# Side chain by side chain: a minibinder against a PRELI/MSF1 protein

The starting design was a 63-residue minibinder with three helices, set against a PRELI/MSF1 domain-containing protein from Didymosphaeriaceae.

Target sequence: MKIFQQNTEFDYSWEEVSTSNWQKYGPWNESCKHVIAVDTLSRTVDPSTGILRTERLITCHQSAPKWVLSLLGGQDTSLVYETSYVDPSQRCVTLSSMNMTWSDLLNVRETCVYSPSSKDPKGKTQFQQRAEITALCGGWAKIRNKLEEVTVERFQQNAAKGREGFEAVLEMSRRAFREQREANSPILRQAKF

Starting design: MLIEEAEKNKDFEEAYEALEKGDYKKFQRKAREILEKIESPEELILLILLLQKFQDIQDRKRR

Predicted structure:
């Protein structure tokens, strides 16, 4: 098993981040270009805590030649199972995911947590990402270690692109909100800058 | 694409063809070459599937 971990901050409030997180599967996120379906399997609110739990199944298309599809049993998609928790009282969003496809060869469990920054809880959001990567294929230990290694490298590469993509969504959302306030406020309309 | 680079796709295809034709020396040579160039989990999973197919063929021959 190998572990990928990243801790970072967004210069956006938790409220901005939590409301925009649902857009991460949109066209402006390069890592999501292959997503062909996002199915909500359940959405429930715990009446005692107010926590919103959402289960989603994310389907990605993978192009492959006929001979590759033959090895895969005709399978041209991959499936990711995601559970999310929104806790409004603690202001915490937790997303947990795992691969459903090829899970007998490689198990990837990812947890992402968005919470207010302890240093600036009104203006910044702390992001914690952890992925546990376990190769389950039989045979040679070197191949299992290599599979875990290249998967960690994939997470390292995708983290920078994912951050850039989400920051673009956050900035677009912030501009839209500022423009709405400006349109609705007589004082701000008079300033006209 | 599962394998984005056209040259890597050719390497995998050649390994698969060697395996289907029973040219196991060529298959093993190509498989080692592919392993040295692995950059993604998808590439390695595909190589693992080819190696499993090779092993199944060898096991049937010993029966």
């Amino acid at each position: 098993m190998k572990i990928f971990q990243q801790n970072t901050e967004f210069d956006y409030s938790w409220e901005e981040v939590s409301t925009s997180n649902w857009q991460k599967y949109g066209p402006w996120n390069e890592s999501c270009k292959h997503v062909i379906a996002v199915d909500t399997l359940s959405r429930t609110v715990d009446p005692s805590t107010g926590i919103l739990r959402t289960e989603r199944l994310i389907t990605c298309h993978q192009s492959a030649p006929k001979w590759v599809l033959s090895l895969l049993g005709g399978q041209d998609t991959s499936l990711v199972y995601e559970t999310s928790y929104v806790d409004p009282s603690q202001r915490c969003v937790t997303l947990s995911s795992m691969n459903m496809t090829w899970s007998d060869l490689l198990n990837v469990r990812e947890t992402c947590v968005y919470s207010p920054s302890s240093k600036d809880p009104k203006g910044k959001t702390q992001f914690q990402q952890r992925a546990e990567i376990t190769a389950l294929c039989g045979g040679w230990a070197k191949i299992r270690n290599k599979l875990e290694e290249v998967t960690v490298e994939r997470f390292q590469q995708n983290a920078a692109k994912g951050r850039e993509g989400f920051e673009a969504v956050l900035e677009m959302s912030r501009r839209a909100f500022r423009e709405q306030r400006e349109a609705n406020s007589p004082i701000l309309r008079q300033a006209k800058f | 694409m599962l394998i984005e680079e056209a040259e890597k796709n050719k390497d995998f295809e050649e390994a698969y063809e060697a395996l289907e034709k029973g040219d196991y020396k060529k298959f093993q040579r190509k498989a080692r070459e592919i392993l040295e160039k692995i950059e993604s989990p998808e590439e390695l999973i595909l190589l693992i599937l080819l190696l499993q197919k090779f092993q199944d063929i060898q096991d049937r021959k010993r029966r």

Every structure here was predicted, and every outcome came from comparing computed interfaces, with nothing measured in a lab.

Helix 3 supplied much of the binder's interface. At its start, P41 rested on the target's V150, T151 and R154, and E42 formed a salt bridge with that same arginine. Further along, the binder's L44, I45, L46, I48 and L50 covered a largely hydrophobic surface that included the target's V68, L71, W102, I143 and L147. From helix 1, F12, E13 and Y16 gathered around the target's W67, while the binder's N-terminus lay along the target loop containing S63. Each mutant was made from, and compared with, the best design so far, called the reference.

## 1. Positions 1, 2 and 16

The first mutant combined M to L at position 1, L to A at position 2 and Y to H at position 16. M1 had touched the target's S63 and P65. L2 had shared a backbone hydrogen bond with S63 and leaned on the target's W102, and Y16 had rested on its W67.

With these swaps, predicted binding deteriorated versus the reference. H16 still met W67, but neither L1 nor A2 held steadily to the target. A loosened N-terminus was a plausible cause, though the histidine may have contributed.

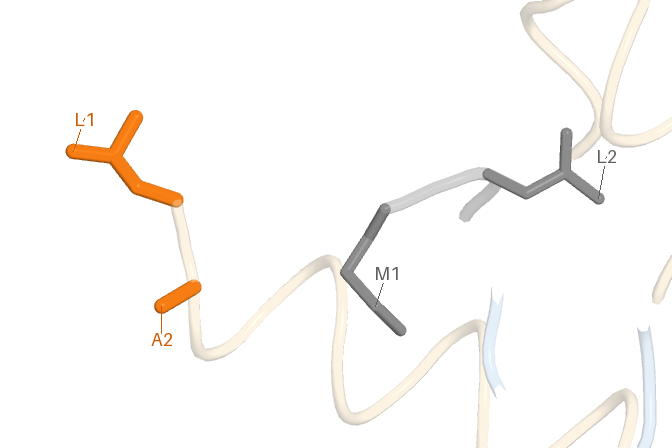
The swaps L2A and M1L, with the old binder laid onto the new pose; old side chains are gray, new ones orange, and target residues, when near enough to draw, blue. Only one of the repeated predictions is pictured each time, with dashes for its possible hydrogen bonds; the description keeps to bonds found in a majority of the models.

## 2. Positions 40, 50 and 52

Next came S to L at position 40, L to V at position 50 and Q to R at position 52. L50 had packed against the target's L71, whereas S40 only grazed its V150 and R154, and Q52 its L105.

In silico, affinity declined relative to the reference. L40 stayed peripheral, V50 met the target's W67 instead of L71, and R52 lay on L105 and formed a salt bridge with the target's D104. The binder's Y16, L35 and I48 also gained contacts. Shortening position 50 may have cost more than these additions returned, but no swap was isolated.

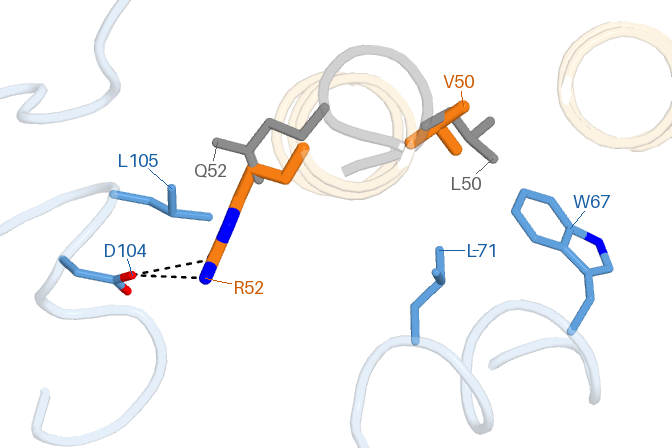
Q52R and L50V with the target's W67, L71, D104 and L105.

## 3. P to R at position 41

This swap replaced the proline at the start of helix 3, which had nestled against the target's V150, T151 and R154.

Arginine was predicted to make the design bind far worse, and the binder could no longer be placed reliably. Its long, positive side chain probably suited neither the surface that held a compact proline nor the like charge of R154.

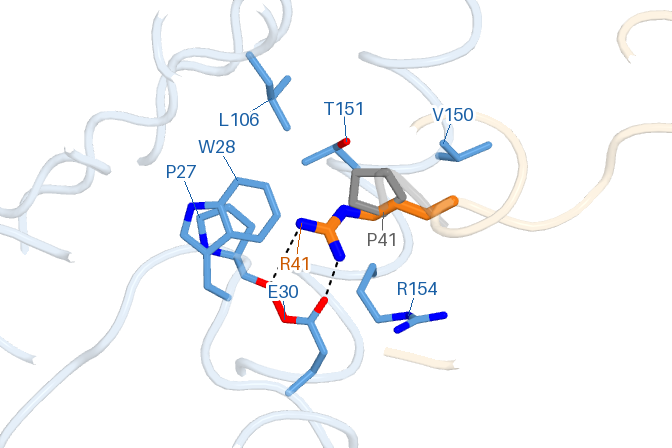
P41R with target residues including L106, V150, T151 and R154.

## 4. Q to W at position 52

Here a large aromatic ring replaced a helix 3 glutamine that had only brushed the target's L105.

The binder with W52 was predicted to underperform the reference by a wide margin. No dependable pose emerged, so contacts could not explain the loss. One possibility was that rigid, bulky tryptophan found too little room near the target's L105, C137 and W140.

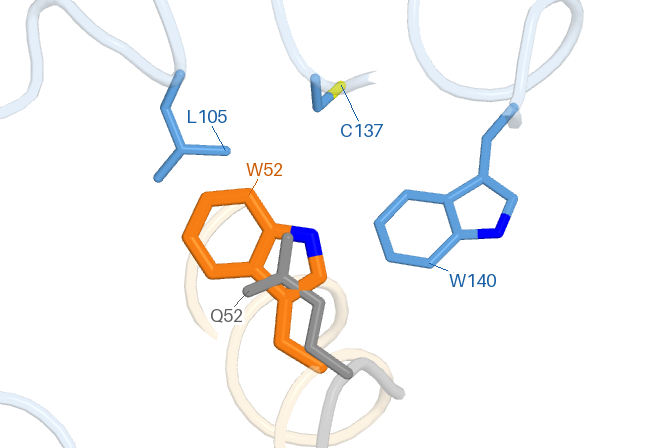
Q52W with the target's L105, C137 and W140.

## 5. E to S at position 13

In helix 1, E13 had lain against the target's W67, alongside the binder's F12 and Y16.

With serine there, computed binding fell below that of the reference. S13 hardly reached the tryptophan. Although glutamate ends in a charge, its methylene groups can cover part of an aromatic ring, and that cover was probably missed. Serine's lower preference for helices may also have mattered.

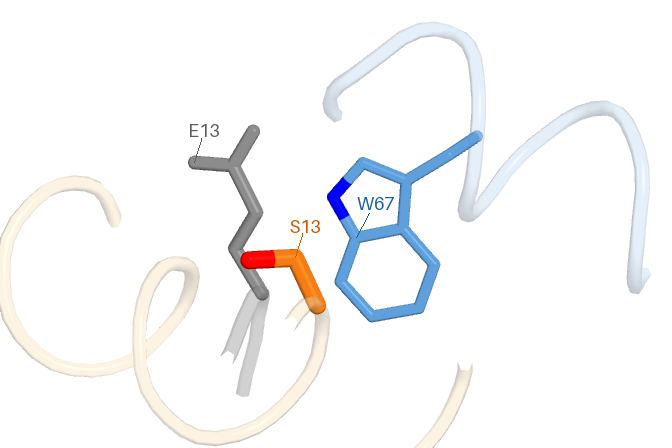
E13S beside the target's W67.

## 6. P to Q at position 41

This time a neutral, polar side chain took the proline's place against the target's V150, T151 and R154.

The mutant's modelled affinity dropped relative to the reference. Q41 kept those partners and even added a hydrogen bond to T151, so the contacts alone did not explain the result. Proline is well suited to the first turn of a helix, and its rigidity may have been worth more than the new bond.

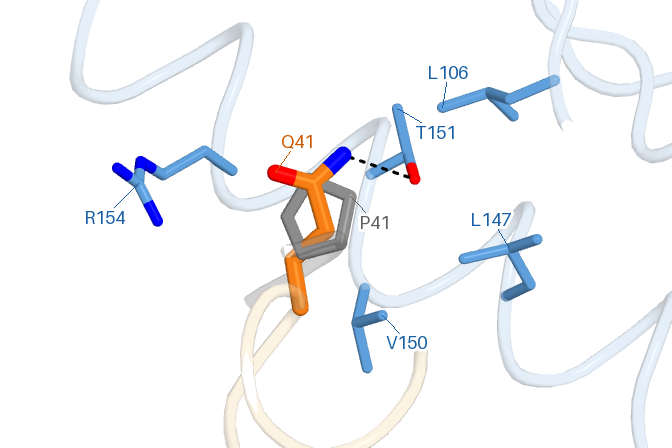
P41Q with the target's L106, L147, V150, T151 and R154.

## 7. E to D at position 42

E42 had formed the salt bridge with the target's R154. Aspartate offered the same charge on a side chain one methylene shorter.

The swap made the design bind worse in the prediction, even though D42 still paired with R154. The longer glutamate may have allowed better geometry, and it generally supports a helix better. Keeping the charge was apparently not enough.

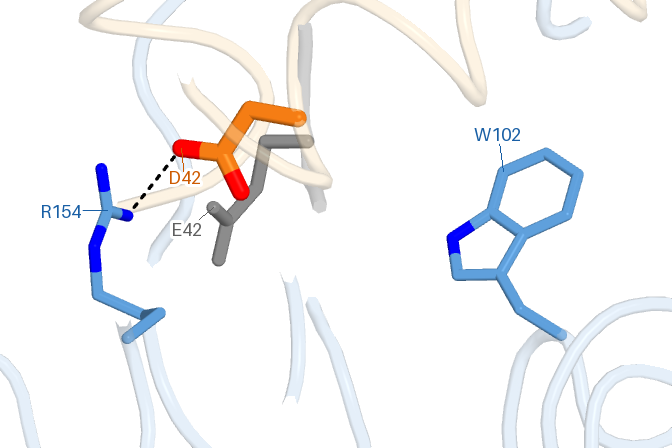
E42D with the target's W102 and R154.

## 8. E to L at position 39

E39 sat in the loop before helix 3, in only glancing contact with the target's V150.

The binder with leucine there was predicted to roughly match the reference, and the swap was not kept. L39 remained just as marginal. Elsewhere, the binder's L49 reached the target's L105, and its L51 and Q52 reached the target's W140, without clear benefit. Position 39 probably lay too near the rim for a hydrophobic side chain to be usefully buried.

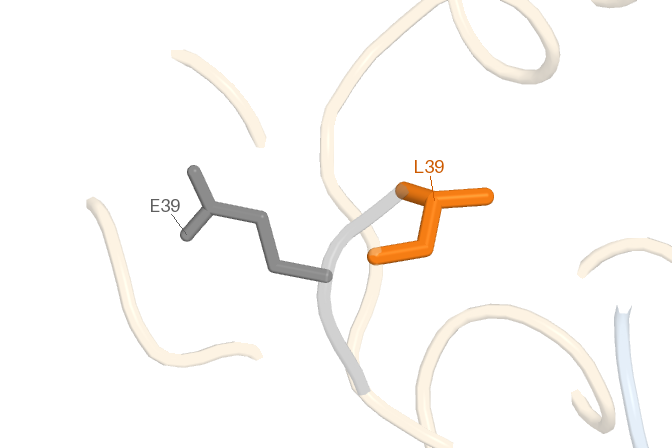
E39L, with no target residue near enough to draw.

## 9. P to F at position 41

This mutant put an aromatic ring where proline had met the target's V150, T151 and R154.

With phenylalanine, predicted binding weakened versus the reference. Yet F41 retained those neighbours and extended to the target's L106 and L147, while the binder's I3 and E4 picked up contacts too. As with glutamine, extra interactions seemed unable to replace proline's compact shape or its hold on the backbone.

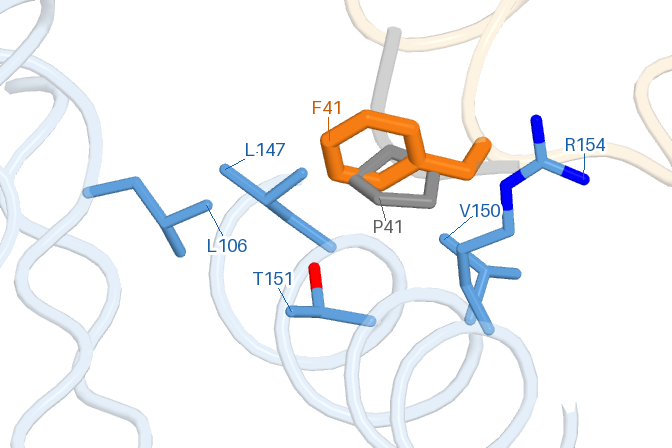
P41F with the target's L106, L147, V150, T151 and R154.

## 10. P to K at position 41

Flexible, positively charged lysine was next to replace the proline facing the target's V150, T151 and R154.

Computed affinity fell far below that of the reference, and no convincing pose was found. Lysine thus behaved like arginine, whereas neutral glutamine and phenylalanine had cost less. The pattern suggested one penalty for losing proline and another for bringing positive charge close to R154.

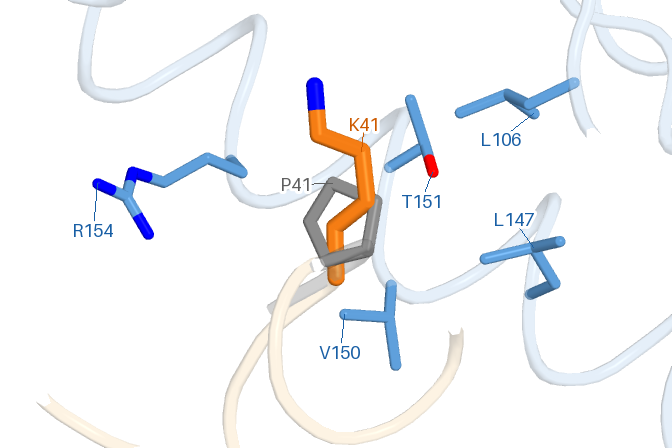
P41K with the target's L106, L147, V150, T151 and R154.

## 11. Positions 1, 44 and 45

The swaps were M to N at position 1, L to Q at position 44 and I to L at position 45. M1 had touched the target's S63 and P65, L44 its K146 and L147, and I45 its W102.

This binder was predicted to fall far short of the reference, and it adopted a different pose. N1 had no stable partner, L45 met the target's L52, and Q44 lay by its W14 and P88, hydrogen bonding to its S18, T19 and E15 backbone. A polar residue in the hydrophobic face of helix 3 may have undermined the original arrangement, although the blame could not be assigned to one swap.

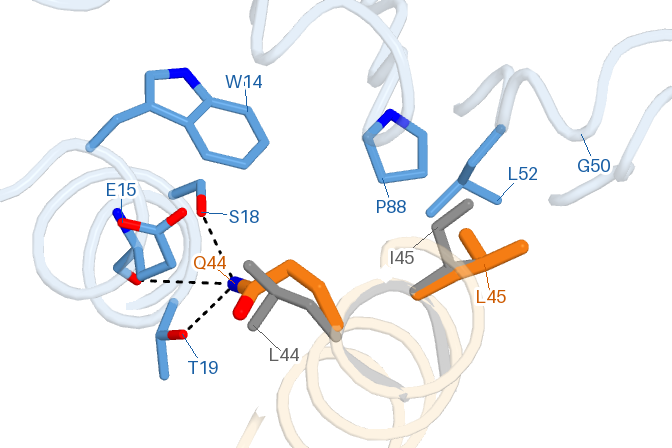
L44Q and I45L, with the old binder laid onto the new pose, near target residues including W14, E15, S18, T19, L52 and P88.

## 12. Positions 38, 40 and 46

This mutant carried I to V at position 38, S to T at position 40 and L to V at position 46. In the loop, I38 had leaned on the target's K146 and S40 had skimmed its V150 and R154. In helix 3, L46 had contacted the target's V68.

Together, the swaps were predicted to make the design bind better, and it became the new reference. V38 kept K146, T40 remained at the fringe, and V46 now met the target's W67. That change of partner may have improved the fit, or the loop may have settled more favorably; the effects could not be separated.

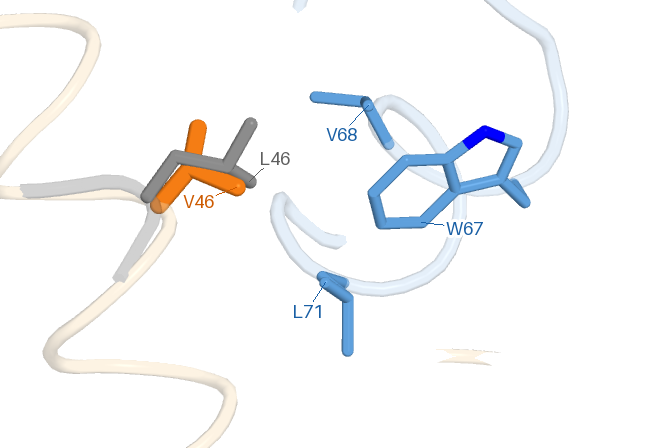
L46V with the target's W67, V68 and L71.

## 13. L to K at position 2

In the new reference, L2 lay against the target's Q62 and A64 and shared a backbone hydrogen bond with its S63.

With lysine, modelled binding deteriorated versus the reference. K2 made no lasting contact, echoing the alanine in the first mutant. Lysine can form the same backbone bond in principle, so leucine's hydrophobic packing probably held the terminus where that bond could form.

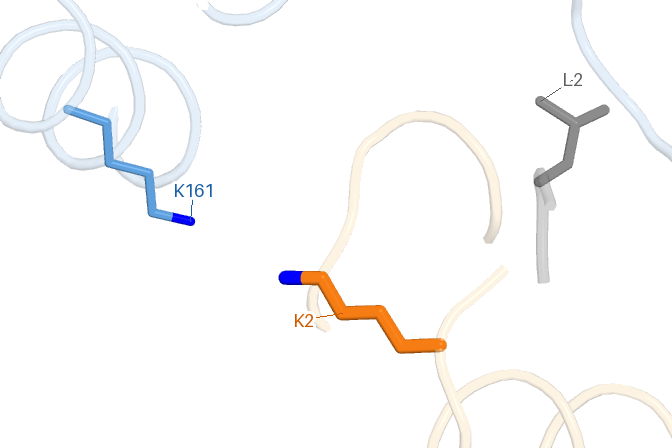
L2K, with the old binder laid onto the new pose and the target's K161 drawn.

## 14. Positions 36, 48 and 52

The swaps were E to W at position 36, I to K at position 48 and Q to K at position 52. E36 had no regular target partner, I48 had rested on the target's C137 and I143, and Q52 had grazed its L105.

In silico, affinity declined steeply relative to the reference, leaving no trustworthy pose. Burying a charge where I48 had covered nonpolar surface was a plausible problem, though the other swaps could also have been responsible.

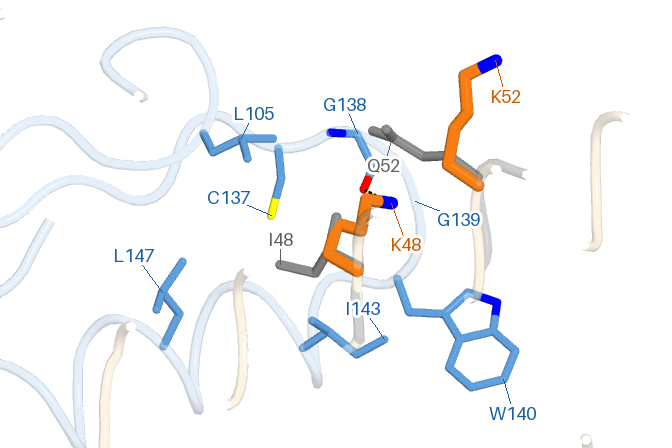
I48K and Q52K with target residues including L105, C137, W140, I143 and L147.

## 15. L to F at position 35

L35 had reached from helix 2 to the target's I143. Phenylalanine kept the position hydrophobic but made it broader and flatter.

The swap improved predicted binding and was carried into the reference. F35 retained I143 and added the target's K142 and K146, while the binder's I48 gained the target's L105. The ring likely spanned more of this target helix, using the lysines' hydrocarbon stems as a packing surface.

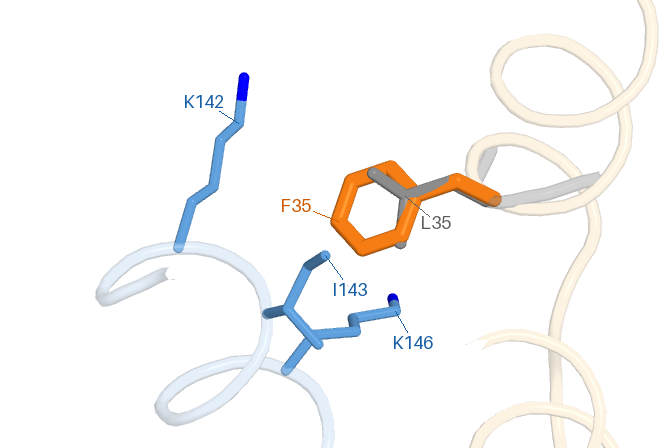
L35F with the target's K142, I143 and K146.

## 16. D to E at position 56

D56 sat toward the far end of helix 3, without any consistent target contact.

The binder with E56 was predicted to be about level with the reference, so D56 stayed. Glutamate found no steady partner either, and a conservative swap away from the interface presumably had little to alter.

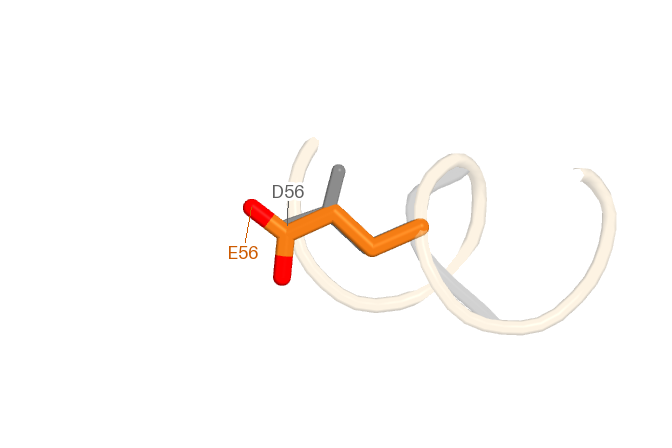
D56E, with no target residue close enough to appear.

## 17. L to M at position 44

L44 had packed against the target's K146 and L147. Methionine offered a longer, unbranched side chain that was still nonpolar.

With this swap, computed binding improved over the reference, and the mutant took its place. M44 held those partners and also reached the target's I143, which the binder's F35 touched as well. Methionine's flexibility probably let it follow the surface more closely, without the polarity of the glutamine tried earlier.

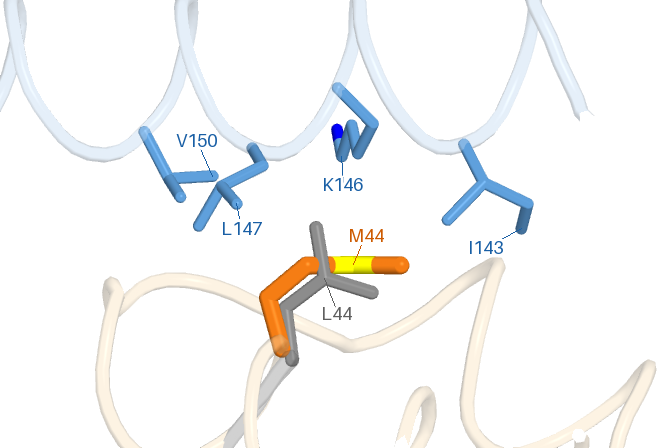
L44M with the target's I143, K146, L147 and V150.

## 18. Positions 13, 42 and 58

This mutant combined E to K at position 13, E to D at position 42 and Q to M at position 58. E13 had lain on the target's W67, E42 had touched its W102 while pairing with its R154, and Q58 had no steady partner.

Predicted affinity declined relative to the reference. K13 kept W67 and M58 remained unengaged, but D42 lost its hold on the target. The binder's L2 also lost the target's Q62 and A64, although its E7 gained the target's P65. Aspartate was a likely contributor, since it had already hurt on its own in the starting design.

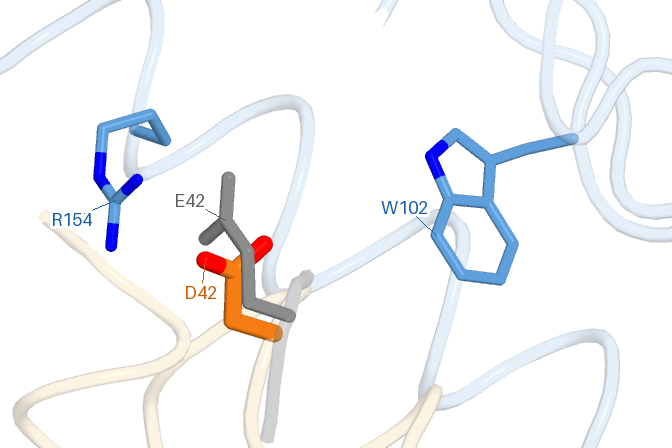
E42D with the target's W102 and R154.

## The best design

Mutant 17 was the best overall: MLIEEAEKNKDFEEAYEALEKGDYKKFQRKAREIFEKVETPEEMIVLILLLQKFQDIQDRKRR

It carried I to V at position 38, S to T at position 40, L to V at position 46, L to F at position 35 and L to M at position 44. Its interface was modelled with confidence, and its predicted binding was far better than that of the starting design.

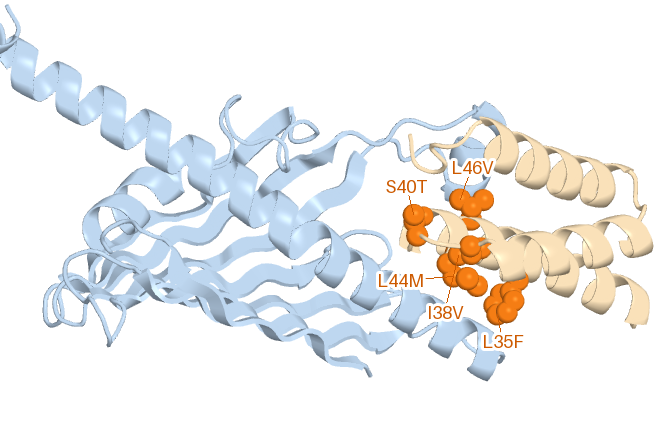
The whole final complex, with the target pale blue, the binder pale orange and side chains that differ from the start as orange spheres.

## What this target wants from a binder

The predictions favored a hydrophobic face on helix 3. In the best design, M44 covered the target's I143, K146 and L147, I45 its W102, V46 its W67, and I48 its C137 and I143. Binder leucines 49 to 51 extended that face to the target's L71, L72 and W140. The gains traceable to single swaps came from extending existing nonpolar contacts, with an aromatic ring at position 35 and flexible methionine at position 44.

Around that core, the predictions favored proline at binder position 41, glutamate at 42 to pair with the target's R154, and leucine at 2 beside the backbone bond to its S63. The target's W67 stayed covered by aromatic binder residues at 12 and 16 and a long side chain at 13.

They disfavored positive charge at position 41 and tryptophan at 52 strongly, as well as combinations that put polar or charged residues at 44 or 48. Shorter side chains at 13 or 42, and lysine at 2, also lowered predicted binding. Added contacts alone were an unreliable guide, since several mutants gained them and fared no better.